# A nanobody against a bacterial FeS cluster biogenesis protein

The nanobody covered a surface where a helix, an adjoining acidic loop and several β-strands meet on its target, a bacterial FeS cluster biogenesis domain-containing protein. Every structure and binding outcome described here came from computation, with no experimental measurement behind it.

Target sequence: MNTLTDEYITLTAPAQTKIVELIGQVEEDIQGVRVYATPGGCSGVGFGMTFTDQIDETDSVLECEGFKVVIDSGALAHLQGVEIDYVDRGDGTSVFKFNNVTPVKDESACGGCASASTCG

Starting nanobody: QVQLVESGGGLVQAGGSLRLSCAASRSKRPFNNMGWYRQAPGKQRELVADINVLGTTEYADSVKGRFTIARDNAKNTAYLQMNSLKPEDTAVYYCNARTLRRGGRELWGQGTQVTVSS

This is the structural model for those sequences.
Amino acid sequence: MNTLTDEYITLTAPAQTKIVELIGQVEEDIQGVRVYATPGGCSGVGFGMTFTDQIDETDSVLECEGFKVVIDSGALAHLQGVEIDYVDRGDGTSVFKFNNVTPVKDESACGGCASASTCG
Amino acid sequence: QVQLVESGGGLVQAGGSLRLSCAASRSKRPFNNMGWYRQAPGKQRELVADINVLGTTEYADSVKGRFTIARDNAKNTAYLQMNSLKPEDTAVYYCNARTLRRGGRELWGQGTQVTVSS
């Protein structure tokens, strides 16, 4: 289990406040919020968040006030420098948003991953 | 007693849209997950869309890009916007709500018929 600092990934105050609020409403053993990567379309990788009662030895953990952020080993590289925010998207709908996401294909040894062959 | 109150559904022409709603009106706490499953005659019930309390969604491949799930945690209600409907979307759509923990509380709606005519 790797311990992260807020230099690797950050959460805004609105995001932290909302997560604490939701933890208080959900009646379960909550250890933290797991952040994971999902298969993206042509534009790259997506991210999801879910409450979790388990932390594995391969996970990376950021300590927050009132909960932990648990990151799968598969998502870790995608999240360096990322900011998790909670923003109002309109007439009262609010969402968690991932800012400063860096595309993973930054090396160009062969350039093969630049093609859109996996676009669905 | 906590019940899932479903609304929406009905008959629509191919290419049309429907919006389903599912409310847990007497629930004191939000469910960790809310979503829809569907079952066509002679087929197994399959996931259509799911959304957790943090807003993360999951969709069946067959509906990605056409269906959108959303929830209002304060109202303990989920919504499924179904666009560009196809005859193969014809099924009974069941609302589902469940807690985080395995073996925890899980509720099913009575089901809503969606029929898409060509």
């Amino acid at each position: 289990m790797n311990t992260l600092t807020d230099e690797y990934i950050t959460l805004t105050a609105p995001a932290q406040t909302k997560i604490v609020e939701l933890i208080g409403q959900v009646e379960e053993d909550i250890q933290g919020v797991r952040v994971y990567a999902t298969p993206g379309g042509c534009s790259g990788v997506g991210f999801g968040m879910t409450f979790t009662d388990q932390i594995d030895e391969t996970d990376s953990v950021l300590e927050c006030e009132g909960f932990k952020v648990v990151i799968d080993s598969g998502a870790l590289a995608h999240l360096q420098g990322v900011e998790i925010d909670y923003v109002d998207r309109g007439d009262g709908t609010s969402v968690f948003k991932f800012n400063n996401v860096t595309p993973v294909k930054d090396e160009s040894a062969c350039g093969g991953c630049a093609s859109a062959s996996t676009c669905g | 007693q906590v019940q899932l109150v479903e609304s929406g559904g009905g008959l629509v022409q191919a290419g049309g849209s429907l919006r389903l709603s599912c409310a847990a009106s007497r629930s004191k706490r939000p469910f960790n997950n809310m979503g829809w499953y569907r079952q066509a005659p002679g087929k197994q019930r399959e996931l259509v869309a799911d959304i957790n309390v943090l807003g993360t969604t999951e969709y069946a491949d067959s509906v990605k890009g056409r269906f959108t799930i959303a929830r209002d945690n304060a109202k303990n209600t989920a919504y499924l916007q179904m666009n560009s409907l196809k005859p193969e979307d014809t099924a009974v759509y069941y609302c589902n709500a469940r807690t985080l923990r395995r073996g925890g509380r899980e509720l099913w709606g009575q089901g809503t018929q969606v029929t898409v005519s060509s």

Residues are numbered sequentially along each chain, without an antibody numbering scheme. At the start, the binder's CDR1 loop lay by target Gln25 and Glu27, CDR2 ran along the strand from Gly48 to Phe51, and CDR3 reached Phe51 and Asp53. Each round tested one binder mutation against the reference, the best design up to that point.

## CDR2 and the target strand

In round 1, Leu54Phe was expected to reduce affinity. The binder's leucine had packed against target Met49, Thr50, Phe51 and Phe96, a largely nonpolar patch. Phenylalanine kept these neighbors and also reached Leu22 and Val33. Touching more residues did not help, perhaps because a rigid ring fitted the space less comfortably.

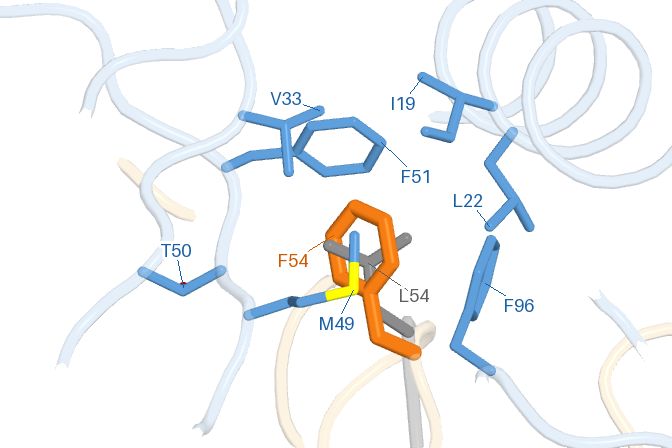
Leu54Phe near target Leu22, Val33, Met49, Phe51 and Phe96, with the old side chain gray, the new one orange and target residues blue. Dashes in these pictures mark polar contacts in a single prediction; some don't hold up in repeat predictions, and the text doesn't count them.

Predicted binding was also weaker with Leu54Val in round 2. Valine retained target Met49, Phe51 and Phe96 and picked up Leu22, but lost Thr50. With both a larger and a smaller hydrophobic residue falling short, leucine's particular shape seemed to matter.

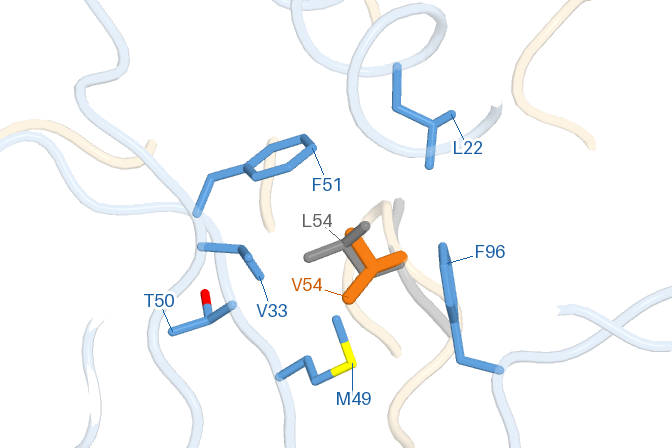
Leu54Val among target Leu22, Met49, Thr50, Phe51 and Phe96.

Round 3 tried Thr56Leu, which was computed to be strongly unfavorable. Threonine had rested against target Gly48 and hydrogen-bonded to the backbone of Met49, whereas the mutant could not be placed on the target with confidence. Leucine is bulkier and has no hydroxyl, so either crowding or the missing bond could have been responsible.

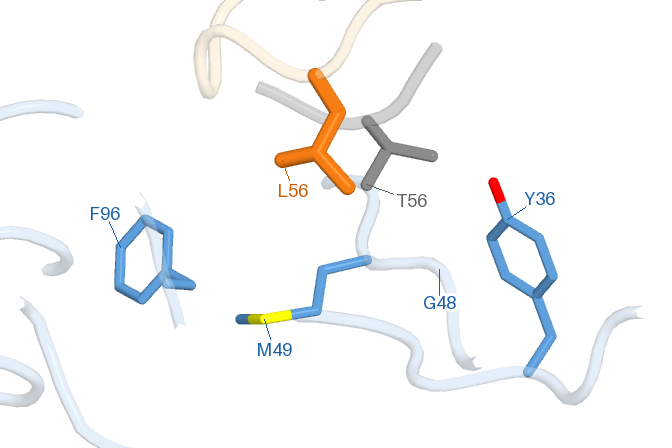
Thr56Leu beside target Tyr36, Gly48, Met49 and Phe96.

## CDR3 and CDR1 around the acidic loop and Phe51

Arg101Phe, in round 4, left predicted affinity about the same. The binder gave up a salt bridge to target Asp53, while phenylalanine lay against Glu28 and Asp53 and hydrogen-bonded to Glu28 through its main chain. The salt bridge was apparently replaceable, as solvent-exposed charge pairs often are.

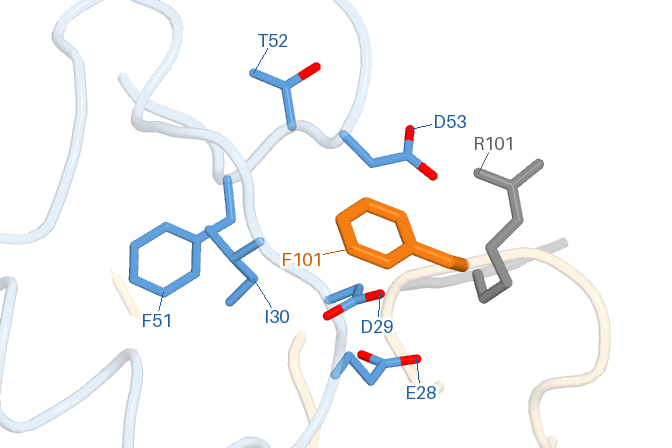
Arg101Phe near target Glu28, Asp29 and Asp53.

Round 5's Lys28Thr scored level with the reference. The binder's lysine had no stable partner on the target, and threonine only grazed Glu27. Elsewhere, binder Leu100 gained contact with target Asp53 and binder Arg105 formed a salt bridge with Glu27, without a net predicted benefit.

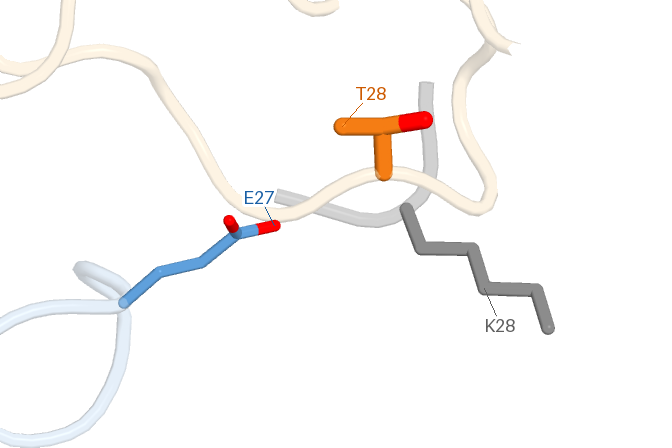
Lys28Thr near target Glu27.

In round 6, Asn32Tyr made little difference to predicted binding. Asparagine had only brushed target Phe51, whereas tyrosine packed against it and hydrogen-bonded to its backbone and to Thr50. However, binder Leu100 lost its own contact with Phe51, which may have canceled the gain.

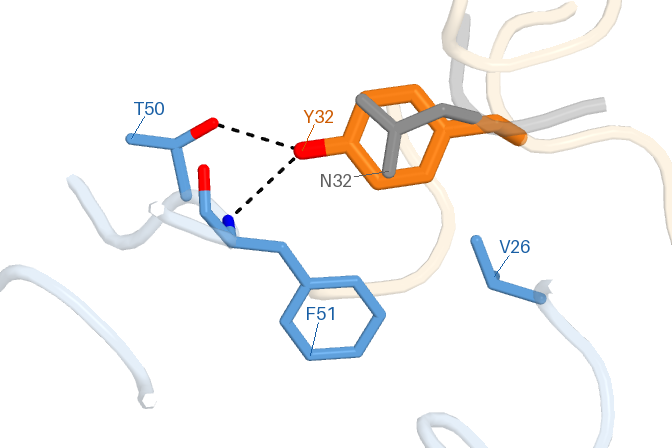
Asn32Tyr beside target Val26, Thr50 and Phe51.

Asn32Glu scored below the reference in round 7. Glutamate made only glancing contact with target Val26, Thr50 and Phe51. A carboxylate is costly to strip of water, and this one found no hydrogen bond or positive charge on the target in return, a plausible reason for the decline.

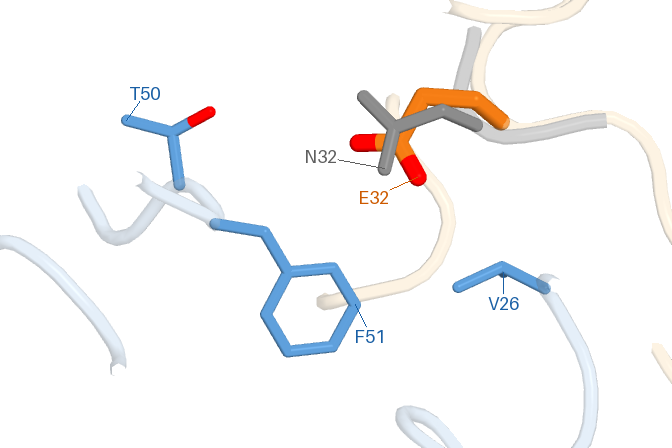
Asn32Glu facing target Val26, Thr50 and Phe51.

The round 8 mutation, Thr99Asp, was expected to enhance affinity, and the mutant became the reference. Threonine had scarcely reached target Glu28; aspartate packed against it, bringing two negative charges close together. That pairing would ordinarily repel and does not explain the result. The benefit may have been indirect, since binder Arg29 now packed against target Val26 and hydrogen-bonded to its backbone.

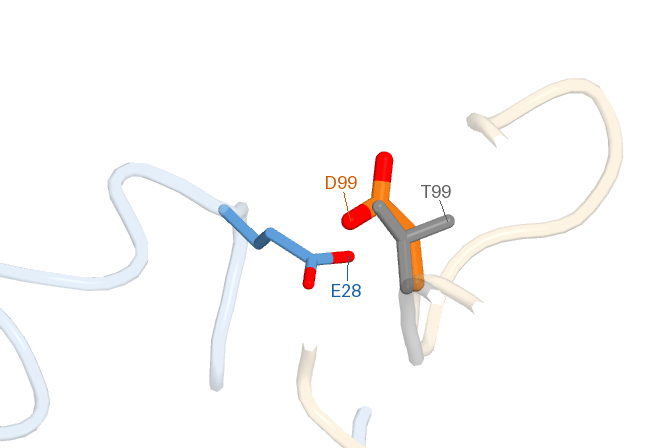
Thr99Asp next to target Glu28.

Predicted binding was stronger with Asn32His in round 9, and this mutation was carried forward alongside Asp99. Asparagine had been skimming target Glu28, Thr50 and Phe51. Histidine packed on Phe51 and hydrogen-bonded to its backbone, although binder Leu54 lost a contact it had in the reference with target Val33. A compact ring with polar nitrogens may have supplied what tyrosine did while leaving room for Leu100, though the two were tested on different references.

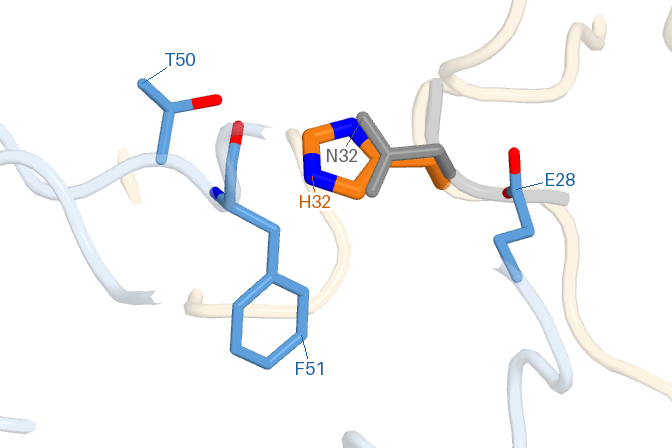
Asn32His near target Glu28, Thr50 and Phe51.

## The hydrophobic patch, the strand edge and the rim

Round 10 introduced Leu54Arg, and predicted binding was far weaker. Leucine had still been nestled against target Met49, Thr50, Phe51 and Phe96, but arginine yielded no reliable model of the complex. Pushing a long, charged side chain into this nonpolar patch was probably much more costly than the shape mismatches of phenylalanine and valine.

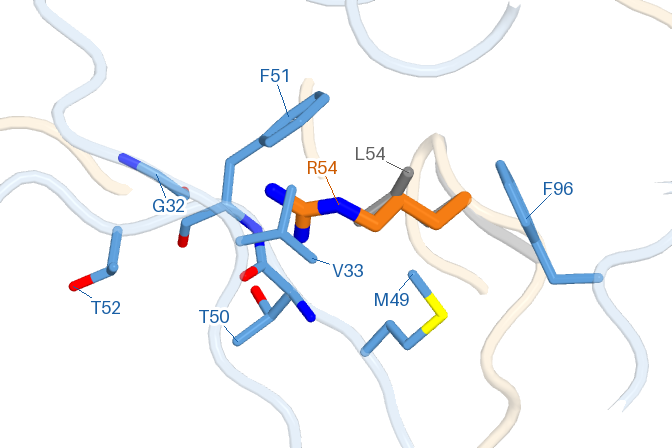
Leu54Arg laid onto the earlier design's pose, near target Val33, Met49, Thr50, Phe51 and Phe96.

Lys28Thr, retested in round 11 with Asp99 and His32 present, was computed to be neutral. Neither lysine nor threonine held a lasting contact with the target. Binder Arg29 stopped packing against target Val26, with no evident effect on the outcome.

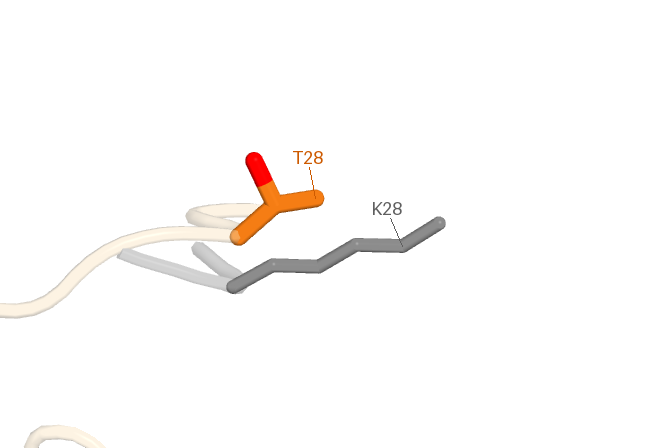
Lys28Thr, with no target residue close enough to be drawn.

In round 12, Asn52Ser scored far below the reference. The binder's asparagine had hydrogen-bonded to the backbone of target Met49, and with serine the binding mode became uncertain. Serine is polar too, but it is shorter and may have been unable to reach the strand. Backbone partners have little freedom to move, so such bonds depend heavily on side-chain length.

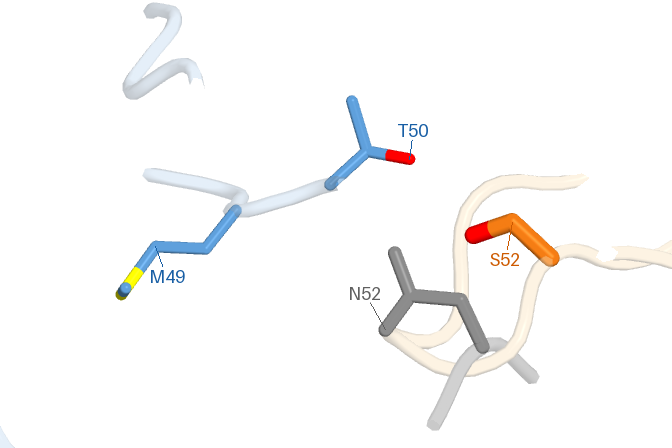
Asn52Ser beside target Met49 and Thr50.

Predicted affinity was essentially unchanged by Arg101Lys in round 13. In this reference, arginine was hydrogen-bonding to target Glu28 through its own backbone, and lysine did the same. Phenylalanine had also made that bond, suggesting that the main chain mattered more here than the side chain.

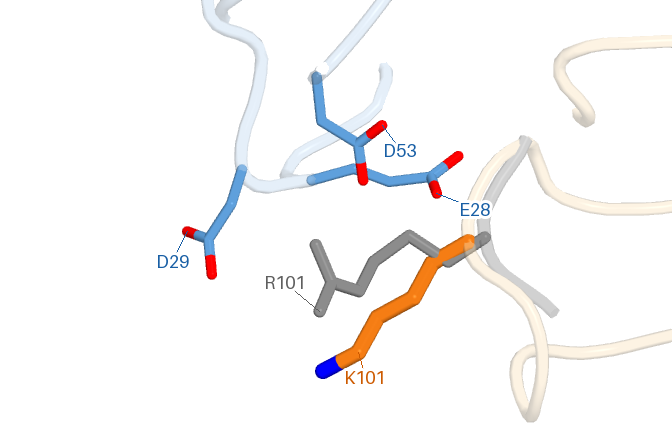
Arg101Lys near target Glu28, Asp29 and Asp53.

## CDR1 by the helix end and the strand

Round 14 tested Arg29Tyr, which was expected to reduce affinity. Arginine had packed against target Val26 and Glu27 and hydrogen-bonded to the Val26 backbone; tyrosine kept only the Glu27 contact. The carbonyls exposed at the end of a helix suit a flexible, positively charged donor, which may explain arginine's advantage. The result also fitted the idea that Asp99 had helped through Arg29.

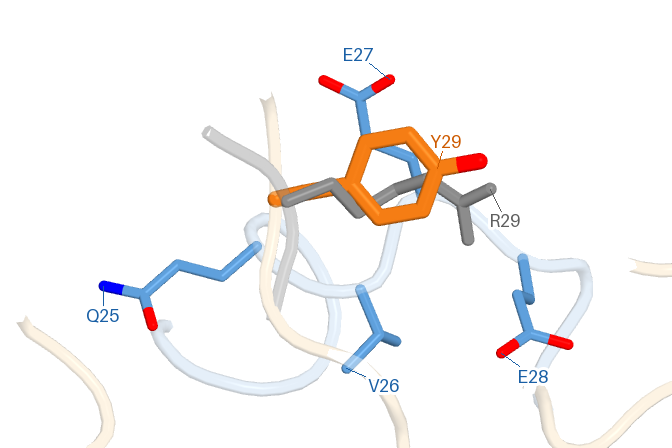
Arg29Tyr alongside target Gln25, Val26, Glu27 and Glu28.

With Pro30Asp in round 15, predicted binding was much weaker. Proline had simply rested on target Gln25. Aspartate formed a salt bridge with Lys18, packed on Leu22 and hydrogen-bonded to Gln25 through both side chain and backbone, but it also approached the like-charged Glu21. The binder shifted on the target, and its Arg29 lost its hold on Val26 and Glu27. The new polar contacts apparently could not make up for that displacement.

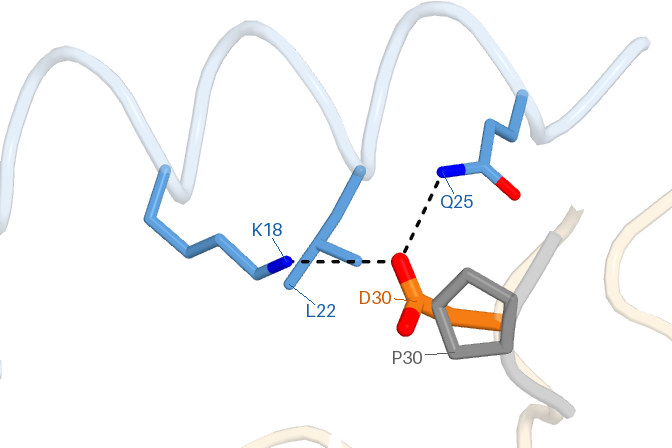
Pro30Asp near target Lys18, Leu22 and Gln25, with the old binder laid onto the new pose.

His32Gln was computed to be highly unfavorable in round 16. Glutamine still packed on target Phe51, but it hydrogen-bonded to Thr50 in place of the Phe51 backbone, while binder Leu100 gained contact with target Asp53. Losing the ring and its backbone bond probably mattered, although the contacts alone hardly account for so large a drop.

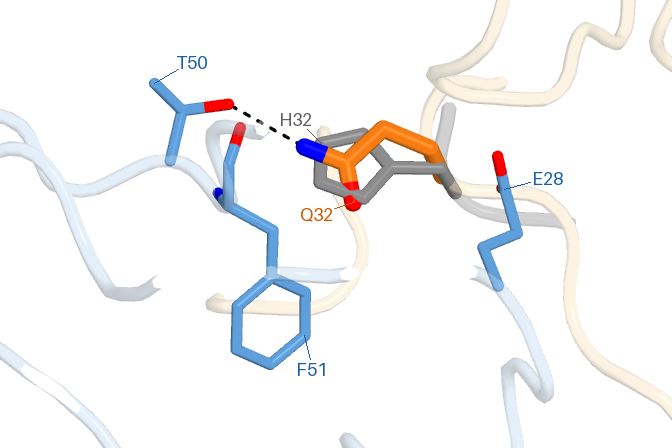
His32Gln near target Glu28, Thr50 and Phe51.

In round 17, Pro30Leu scored above the reference and replaced it. Leucine preserved the packing on target Gln25 and added a hydrogen bond between the two backbones. Replacing proline frees a backbone NH and relaxes the loop's geometry, either of which could have permitted this bond. Aspartate offered that freedom too, so leucine's advantage probably also lay in being uncharged and leaving Arg29 in place.

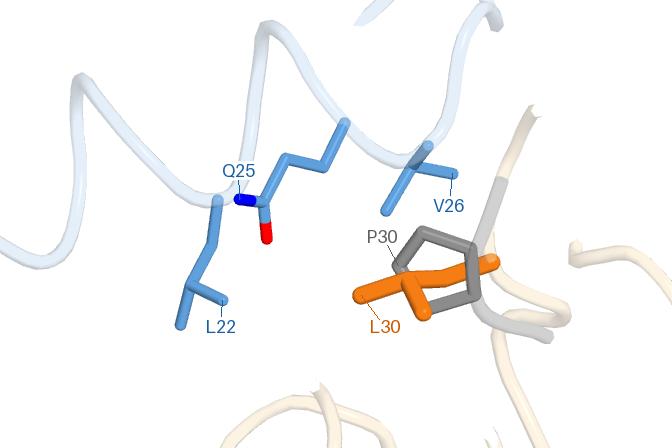
Pro30Leu against target Leu22, Gln25 and Val26.

Round 18 applied Lys28Thr to the Leu30 reference, and predicted binding stayed about the same. Once more, neither side chain engaged the target consistently, as would be expected for a position facing solvent. Lysine was retained.

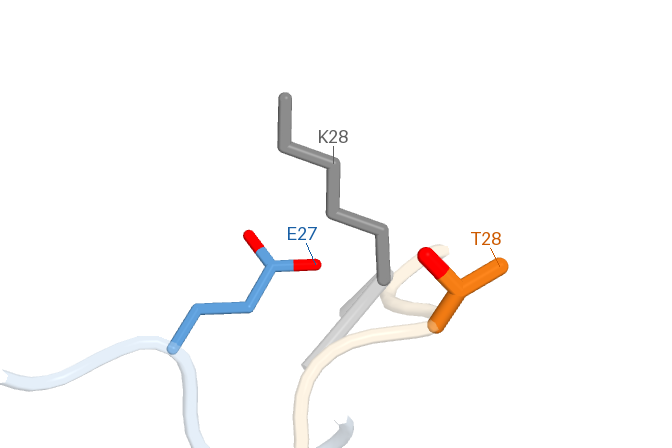
Lys28Thr in the vicinity of target Glu27.

## The interface as a whole

The best design combined Thr99Asp, Asn32His and Pro30Leu. It scored far above the starting nanobody, and its interface was modelled with confidence.

Final nanobody: QVQLVESGGGLVQAGGSLRLSCAASRSKRLFHNMGWYRQAPGKQRELVADINVLGTTEYADSVKGRFTIARDNAKNTAYLQMNSLKPEDTAVYYCNARDLRRGGRELWGQGTQVTVSS

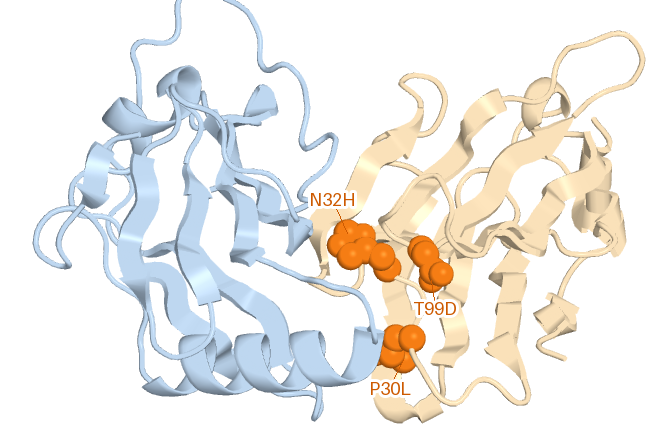
The whole final complex, with the target pale blue, the binder pale orange and the side chains that differ from the start shown as orange spheres.

For this target, the predictions favored a close-fitting hydrophobic contact surrounded by hydrogen bonds to the target's backbone. In CDR2, that meant leucine at binder position 54 against target Met49, Thr50, Phe51 and Phe96, with the small polar side chains of Asn52 and Thr56 bonding to the Met49 backbone. Binder Val53 and Leu100 also packed around target Phe51, but neither was varied.

In CDR1, the predictions favored histidine at position 32 to pack on target Phe51 and bond to its backbone, arginine at 29 to engage Val26 and Glu27, and leucine at 30 against Gln25. In CDR3, aspartate was preferred to threonine at 99, possibly for an indirect reason. Binder positions 28 and 101 tolerated the replacements tried.

The computed outcomes argued most strongly against arginine at 54, serine at 52, leucine at 56, aspartate at 30 and glutamine at 32. They also disfavored phenylalanine or valine at 54, glutamate at 32 and tyrosine at 29. Extra contacts were not enough in themselves: the favored mutations left the existing backbone hydrogen bonds in place and added to them.